Designing a minibinder for a nuclear transport factor 2 family protein

How can a small helical protein cover a β-sheet surface where nonpolar side chains lie among charged ones? Burying the former is favorable, but stripping water from the latter has a cost. That was the problem posed by the target, a nuclear transport factor 2 family protein from Paraburkholderia. All structures and binding effects described here were computed, not measured.

Target sequence: MSSALEVGSAFMTCLAQHDVNGALTMCAPHCSIQIVPLALEGAIHVEGRAFFENWFHAFPDLSLTTRRMFATRDDVVAVETSFDGTQANAFLGAINQEKHVDLDEAWLLRVNADYIENVKLRWCQNQLYRRLAVRRLDRVTITT

Starting binder, 63 residues: QDRSTPENMTHEELARTFQMLFSGGPESEDLTVADILKVPEEQLREFLLDIAPEAVLEYLESQ

Modelled complex:
């Protein structure tokens, strides 16, 4: 029997190794994921897998570091991570400009017994796009 | 009030800010402010100091 913190720690360790399959073994068959900045709600084994695979493809040198992890209640774990990497492929609509990104992220993991049943992921999208040097070339802002 | 940062927030303000980071999720996984208030104030503050200041600074940098 594993605590919610032990399950969360194992999940994050797999992601830090870019081991998507290993991370997903920690997730219940019906585990959901919400990626707040993308307004994405889906199944972790489908939309989640696709997101994680794209993330590690876009940043093959990605370093994912857990900075803090604590339970908010018995079954819910809050995680703060920092991801660091150099873009090597398109990511979330940003063309590859080989920019370096360092970005803090917040996760919320709900655990039932030994398995994760929900993952919520949050970062600041404007920070990401500034790090990736995204420009709005298809319109003029009101102030220009 | 308008100049609140995690350094200056009350426990209740920290809990509401923490909840807002994840707003928009399914209600079945909703973490209530009451649940979050069970977390020691200093843990919430340290978490938000690492996360929330960067989000606020992003707005300023986009100007």
């Amino acid at each position: 029997m594993s605590s919610a913190l032990e399950v969360g720690s194992a999940f994050m360790t797999c992601l830090a190794q870019h081991d998507v399959n290993g991370a997903l073994t920690m997730c219940a068959p019906h585990c959901s994921i919400q990626i707040v900045p993308l307004a994405l709600e889906g199944a972790i084994h489908v939309e989640g897998r696709a997101f994680f695979e794209n993330w590690f493809h876009a940043f093959p040198d990605l370093s994912l570091t857990t900075r803090r992890m604590f339970a908010t209640r018995d079954d819910v774990v809050a995680v703060e991570t920092s991801f660091d990497g150099t873009q090597a492929n398109a990511f979330l609509g940003a063309i590859n400009q080989e920019k370096h990104v360092d970005l803090d992220e917040a996760w919320l993991l709900r655990v039932n017994a030994d398995y994760i049943e929900n993952v919520k992921l949050r970062w600041c999208q404007n920070q990401l796009y500034r790090r990736l040097a995204v420009r709005r070339l298809d319109r003029v802002t009101i102030t220009t | 009030q308008d100049r609140s940062t995690p350094e200056n927030m009350t426990h209740e303000e920290l809990a509401r800010t923490f909840q807002m980071l994840f707003s928009g999720g399914p209600e079945s996984e909703d973490l209530t402010v009451a649940d979050i208030l069970k977390v020691p104030e200093e843990q919430l503050r340290e978490f938000l100091l690492d996360i929330a200041p960067e989000a606020v600074l992003e707005y300023l940098e986009s100007q």

In the starting model, the binder's F18 and F22 (helix 1), L31 (a loop) and F47 (helix 3) covered a patch including target F70, A78, A106 and L108. Around them, acidic binder residues paired with target arginines.

1. Against the target, the L21V and L31I variant was predicted to perform worse than the starting design. L21, in helix 1, had rested on target R122, and L31 on target T72, R73, V76 and L108. Both substitutions moved side-chain branching closer to the backbone, possibly spoiling the fit, but the variant could not be placed reliably and neither could be singled out.

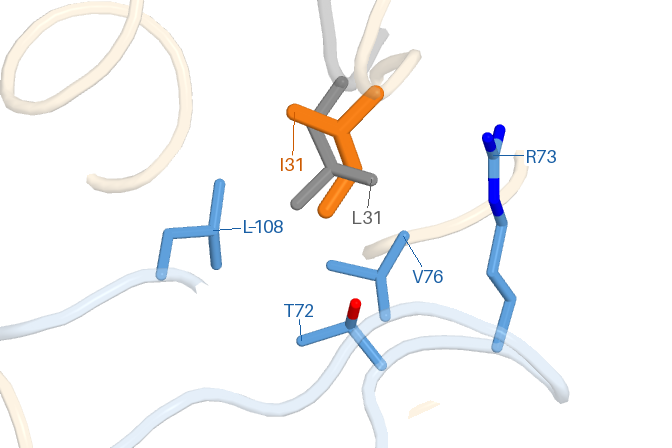
L31I is shown with the old side chain in gray, the new one in orange, and target T72, R73, V76 and L108 in blue. Dashes in these pictures mark polar contacts in a single prediction; some don't hold up in repeat predictions, and the text doesn't count them.

2. The bottom line on L31Q, D35N and Q43Y was much poorer predicted binding. D35, in helix 2, had formed a salt bridge with target R73, and Q43, in helix 3, had touched target F70. No dependable binding mode emerged. Neutralizing D35 and putting a polar amide in L31's largely nonpolar niche were both plausible costs.

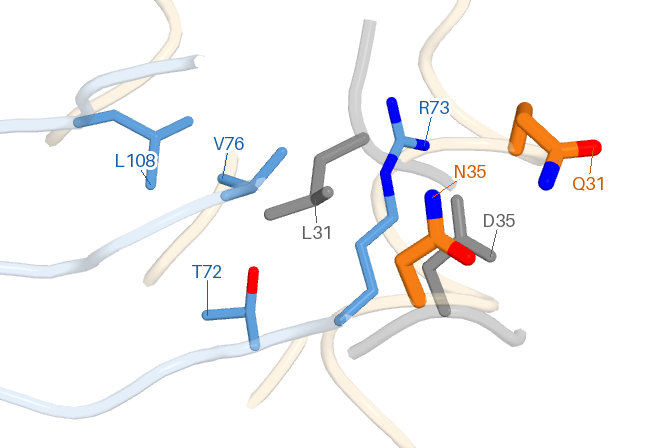
L31Q and D35N are overlaid on the earlier pose, with target T72, R73, V76 and L108.

3. For F22K, G24K and D35Y, predicted target affinity was far lower than the starting design's. F22 had lain against target A106, W107, L108, K120 and R122, while loop residue G24 only grazed target E41. The variant's position was uncertain, but adding two lysines and removing an acid probably suited this basic neighborhood poorly, as did losing F22's ring.

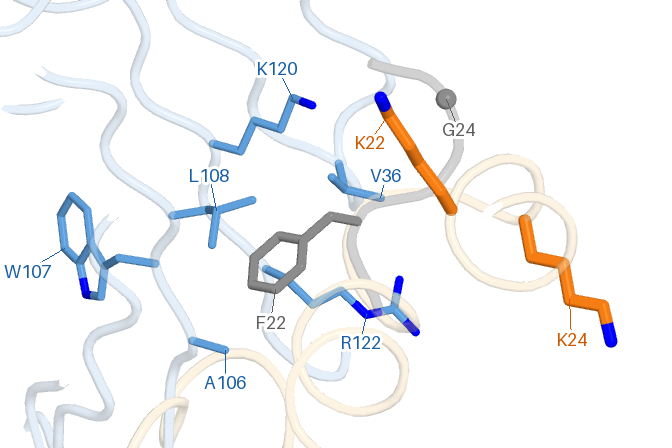
F22K and G24K are overlaid on the earlier pose, with target A106, W107, L108, K120 and R122.

4. With P26L and E58Y on the binder, computed affinity decreased, so the starting design still stood. Loop residue P26 had brushed target Q34, and E58, in helix 4, had hydrogen-bonded to target N126. Losing proline's rigidity or that bond might have mattered, but without a trustworthy structure the cause stayed open.

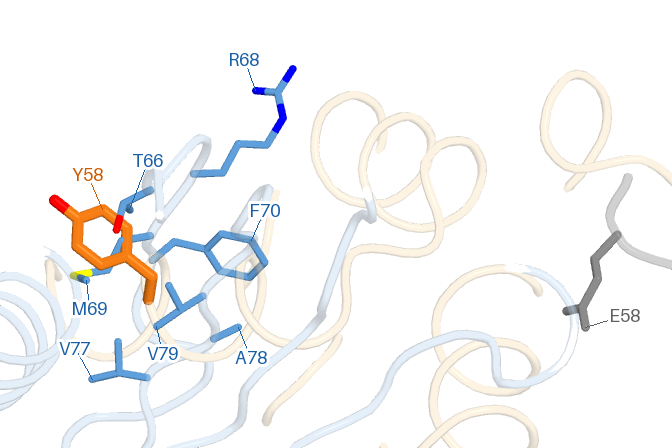
E58Y is overlaid on the earlier pose, with target residues including R68, F70 and A78.

5. Against the target, the T17I and I51V variant was predicted to perform better than the starting design, and both substitutions were kept. In helix 3, I51 had touched target E80 and D104, whereas V51 met target E80, E105 and A106. The smaller side chain may have fitted the strand more comfortably. Position 17, in helix 1, made no stable contact either way, though an indirect contribution could not be excluded.

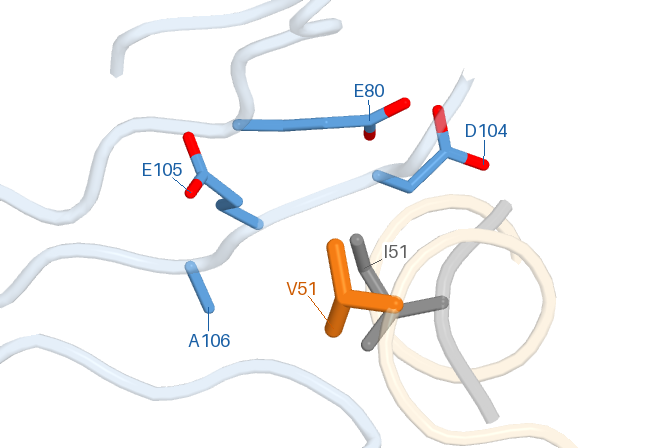
I51V is shown with target E80, D104, E105 and A106.

6. For E27Q and L31F, the bottom line was poorer predicted binding than the best design so far. Loop position 27 traded contact with target N118 for a hydrogen bond to target S32. F31 retained target L108 but lost V76, and binder F22 lost target W107, suggesting that a ring fitted position 31 awkwardly.

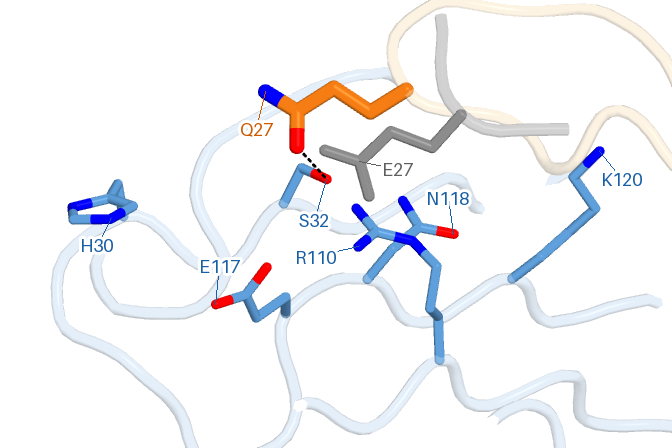
E27Q is shown with target S32, R110, N118 and K120.

7. For F47Y alone, predicted target affinity was far lower than that of the best design so far. F47 had nestled among target F70, A78, E80 and A106. The variant had no reliable placement, but the only addition was a hydroxyl, which probably lacked either room or a good hydrogen-bond partner there.

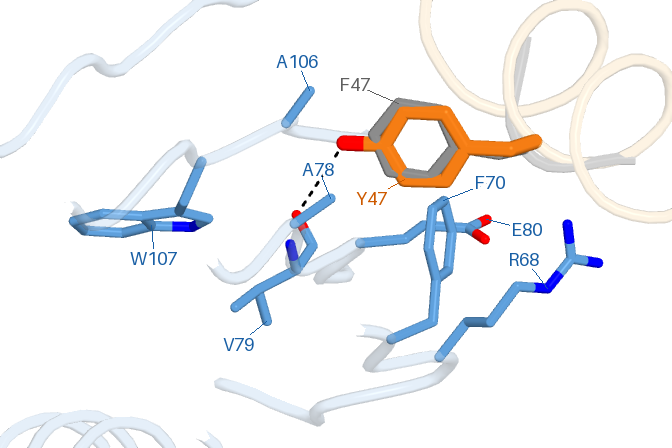
F47Y is shown with target F70, A78, E80 and A106.

8. With L21E, E27D and Q43I on the binder, computed affinity roughly matched the best design so far, and the substitutions were not kept. E21 replaced packing and a backbone hydrogen bond to target R122 with a salt bridge. D27 hydrogen-bonded to target S32 and R110, and I43 stayed on target F70. Binder F22, however, lost target W107 and K120, so polar gains may have been offset by looser packing.

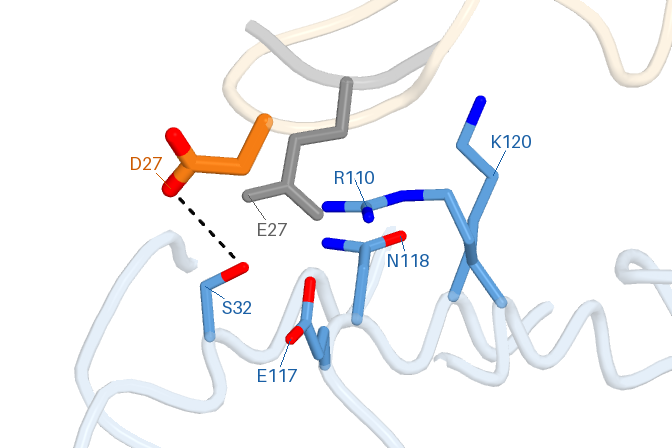
E27D is shown with target S32, R110 and N118.

9. Against the target, the L21I variant was predicted to outperform the best design so far, and it was carried forward. I21 still leaned on target R122, though without L21's backbone hydrogen bond. Binder V51 gained such a bond to that arginine, and binder F47 reached target V79. Since leucine and isoleucine are isomers, shape presumably allowed the helices to settle better.

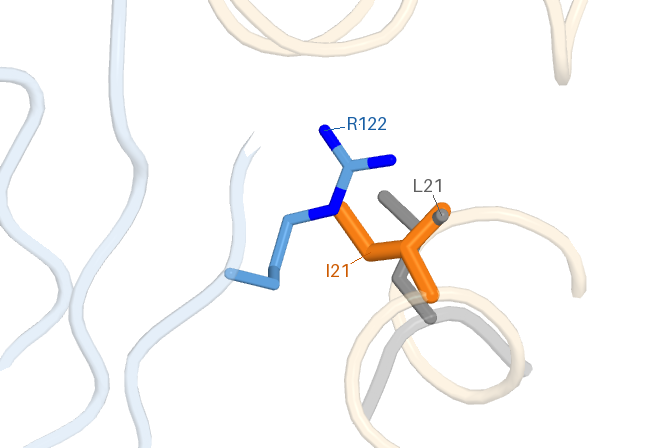
L21I is shown with target R122.

10. The bottom line on D50E was poorer predicted binding than the best design so far. D50, in helix 3, had formed a salt bridge with target R68 while lying near target E80. The longer glutamate lost that bridge and approached target D104 as well. One extra methylene apparently exchanged attraction for more repulsion.

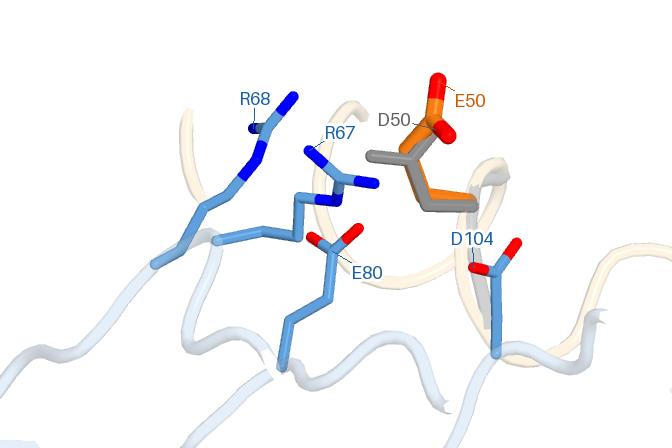
D50E is shown with target R67, R68, E80 and D104.

11. For F18L, E29D and D30E, modelled target affinity was lower than that of the best design so far. F18 had covered target F70, T72, A78 and L108, but L18 made no lasting contact. In the loop, position 30 lost its backbone hydrogen bond to target R73. New salt bridges from D29 to target R110 and K120 seemingly could not repay these losses.

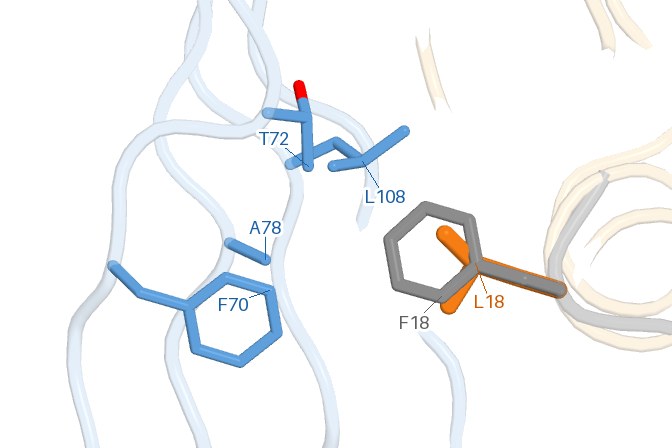
F18L is shown with target F70, T72, A78 and L108.

12. With F22V and P53T on the binder, predicted affinity fell sharply relative to the best design so far. V22 kept target A106 and L108 but no longer reached W107, K120 or R122. P53, in helix 4, had only skimmed target Q127, so the missing ring was the likelier cause, although replacing a proline can also alter the backbone.

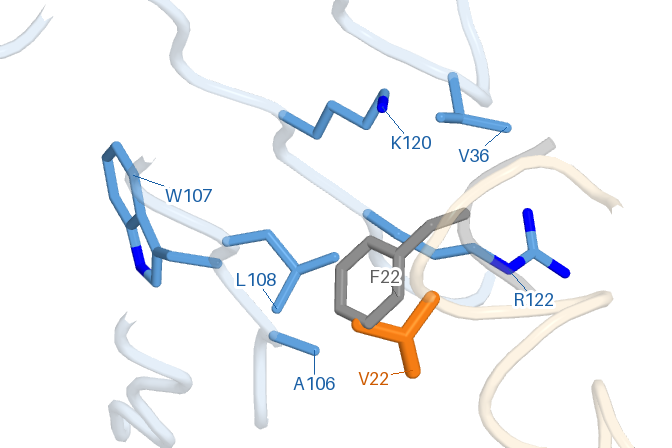
F22V is shown with target A106, W107, L108, K120 and R122.

13. Against the target, the S28D, A34E and L57E variant was predicted to perform better than the best design so far, and all three substitutions were kept. None of the old residues had a steady target contact. D28 now formed a salt bridge with target K120, and D30, in the same binder loop, gained one with target R73. E34 (helix 2) and E57 (helix 4) found no stable partner, but their charge may have helped attract the basic site from a distance.

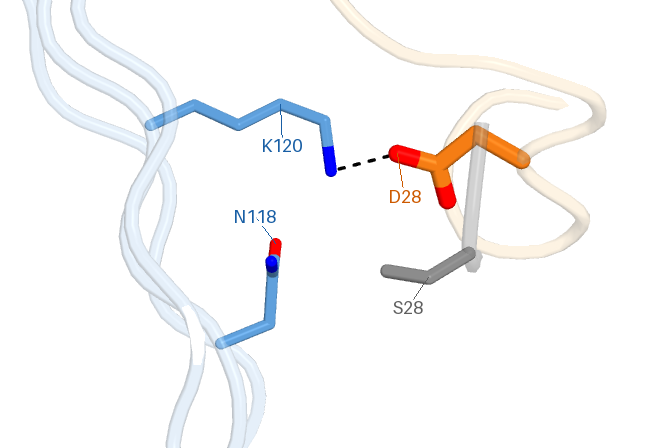
S28D is shown with target N118 and K120, the old binder overlaid on the new pose.

14. For D35A, the bottom line was much poorer predicted binding than the best design so far. Alanine still touched target R73 but could not form the salt bridge. Binder E29, D30 and L31 also lost contacts with target R73, R110 and L108, respectively. The bridge therefore seemed to help organize the neighboring loop.

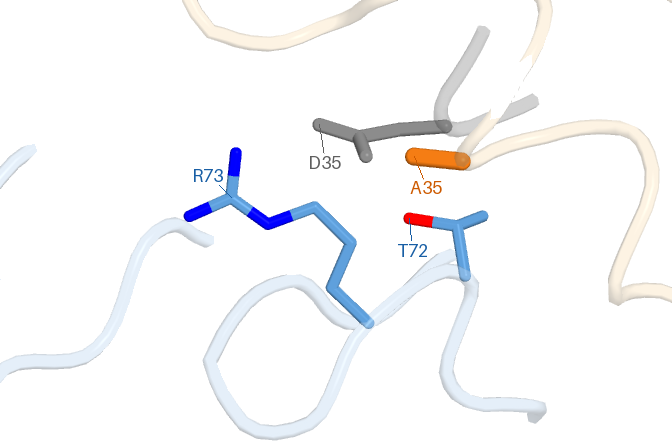
D35A is shown with target T72 and R73.

15. For F47Y with V51F, computed target affinity was far lower than that of the best design so far. The binder shifted, and Y47 left target A78, V79, E80 and A106 to lie against R68 and F70. F51 spread over target E80, D104, E105 and A106 but lacked the backbone hydrogen bond to target R122. Given step 7, the tyrosine alone might have explained the drop.

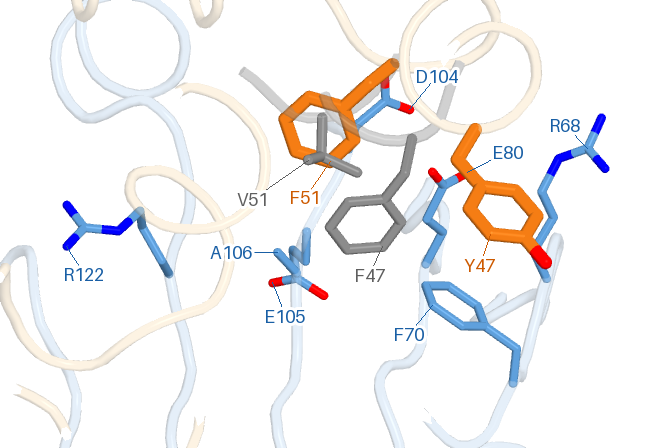
F47Y and V51F are shown with target R68, F70, E80, D104, A106 and R122.

16. With V39L and V51E on the binder, predicted affinity decreased greatly relative to the best design so far. Loop position 39 kept target F70 and T72 and added A71. E51 gained a salt bridge with target R67 but brought its charge close to target E80 and D104. That repulsion, along with the contacts binder E29 and D30 lost with target R73, plausibly outweighed the gains.

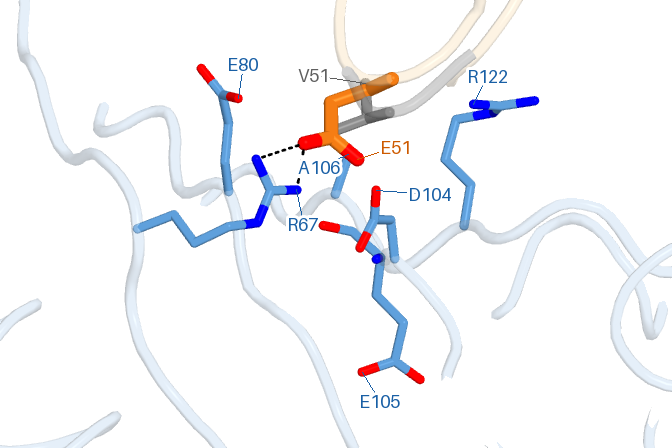
V51E is shown with target R67, E80, D104 and A106.

17. Against the target, the I21Q, P26H and E29D variant was predicted to perform far worse than the best design so far. Q21 swapped packing on target R122 for a hydrogen bond, H26 met target R110, and D29 replaced a backbone hydrogen bond with salt bridges to target R73 and R110. The binder moved, however, and its F22 lost target W107 and K120. The new polar contacts may have come at the expense of aromatic packing.

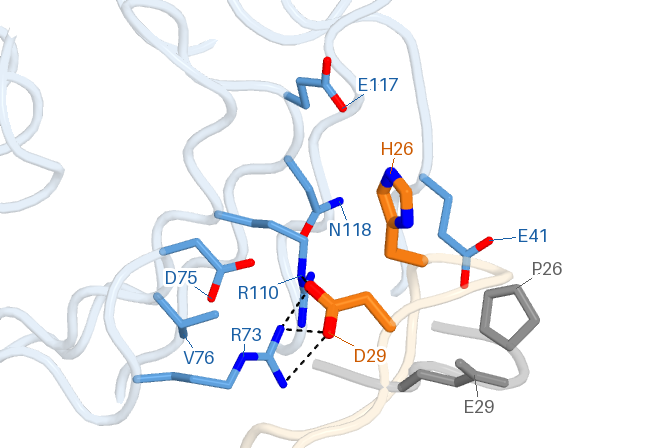
P26H and E29D are shown with target E41, R73 and R110.

The best design overall came from step 13 and carried T17I, L21I, S28D, A34E, I51V and L57E. It was predicted to bind far better than the start, with a confidently modelled interface.

Final binder: QDRSTPENMTHEELARIFQMIFSGGPEDEDLTVEDILKVPEEQLREFLLDVAPEAVEEYLESQ

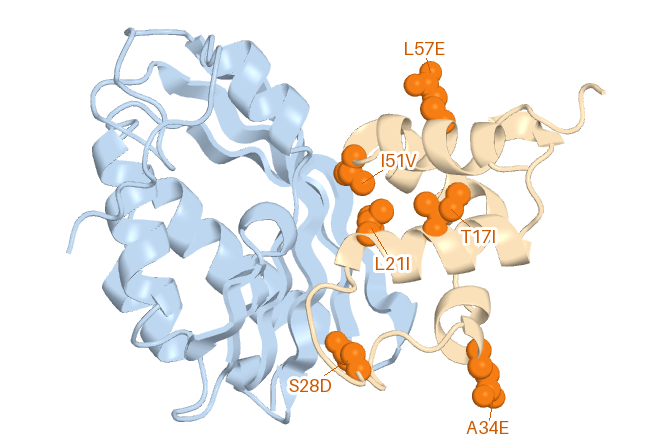
The final complex shows the target in pale blue and the binder in pale orange, with side chains changed from the start as orange spheres.

For this target, the predictions favored a nonpolar core built on binder F18, F22 and F47, covering the sheet around target F70, A78, A106 and L108. Beside it they favored isoleucine at binder position 21, against target R122, along with leucine at 31 and a small valine at 51. At the rim they favored binder aspartates facing target bases: D35 with R73, D50 with R68 and D28 with K120. The evidence was cleanest at binder positions 21, 35, 47 and 50, each changed on its own.

The predictions argued against shrinking the binder's phenylalanines, adding a hydroxyl at 47, removing the charge at 35, or pushing acids toward target E80 and D104. Extra salt bridges brought no predicted gain when aromatic packing was lost alongside them.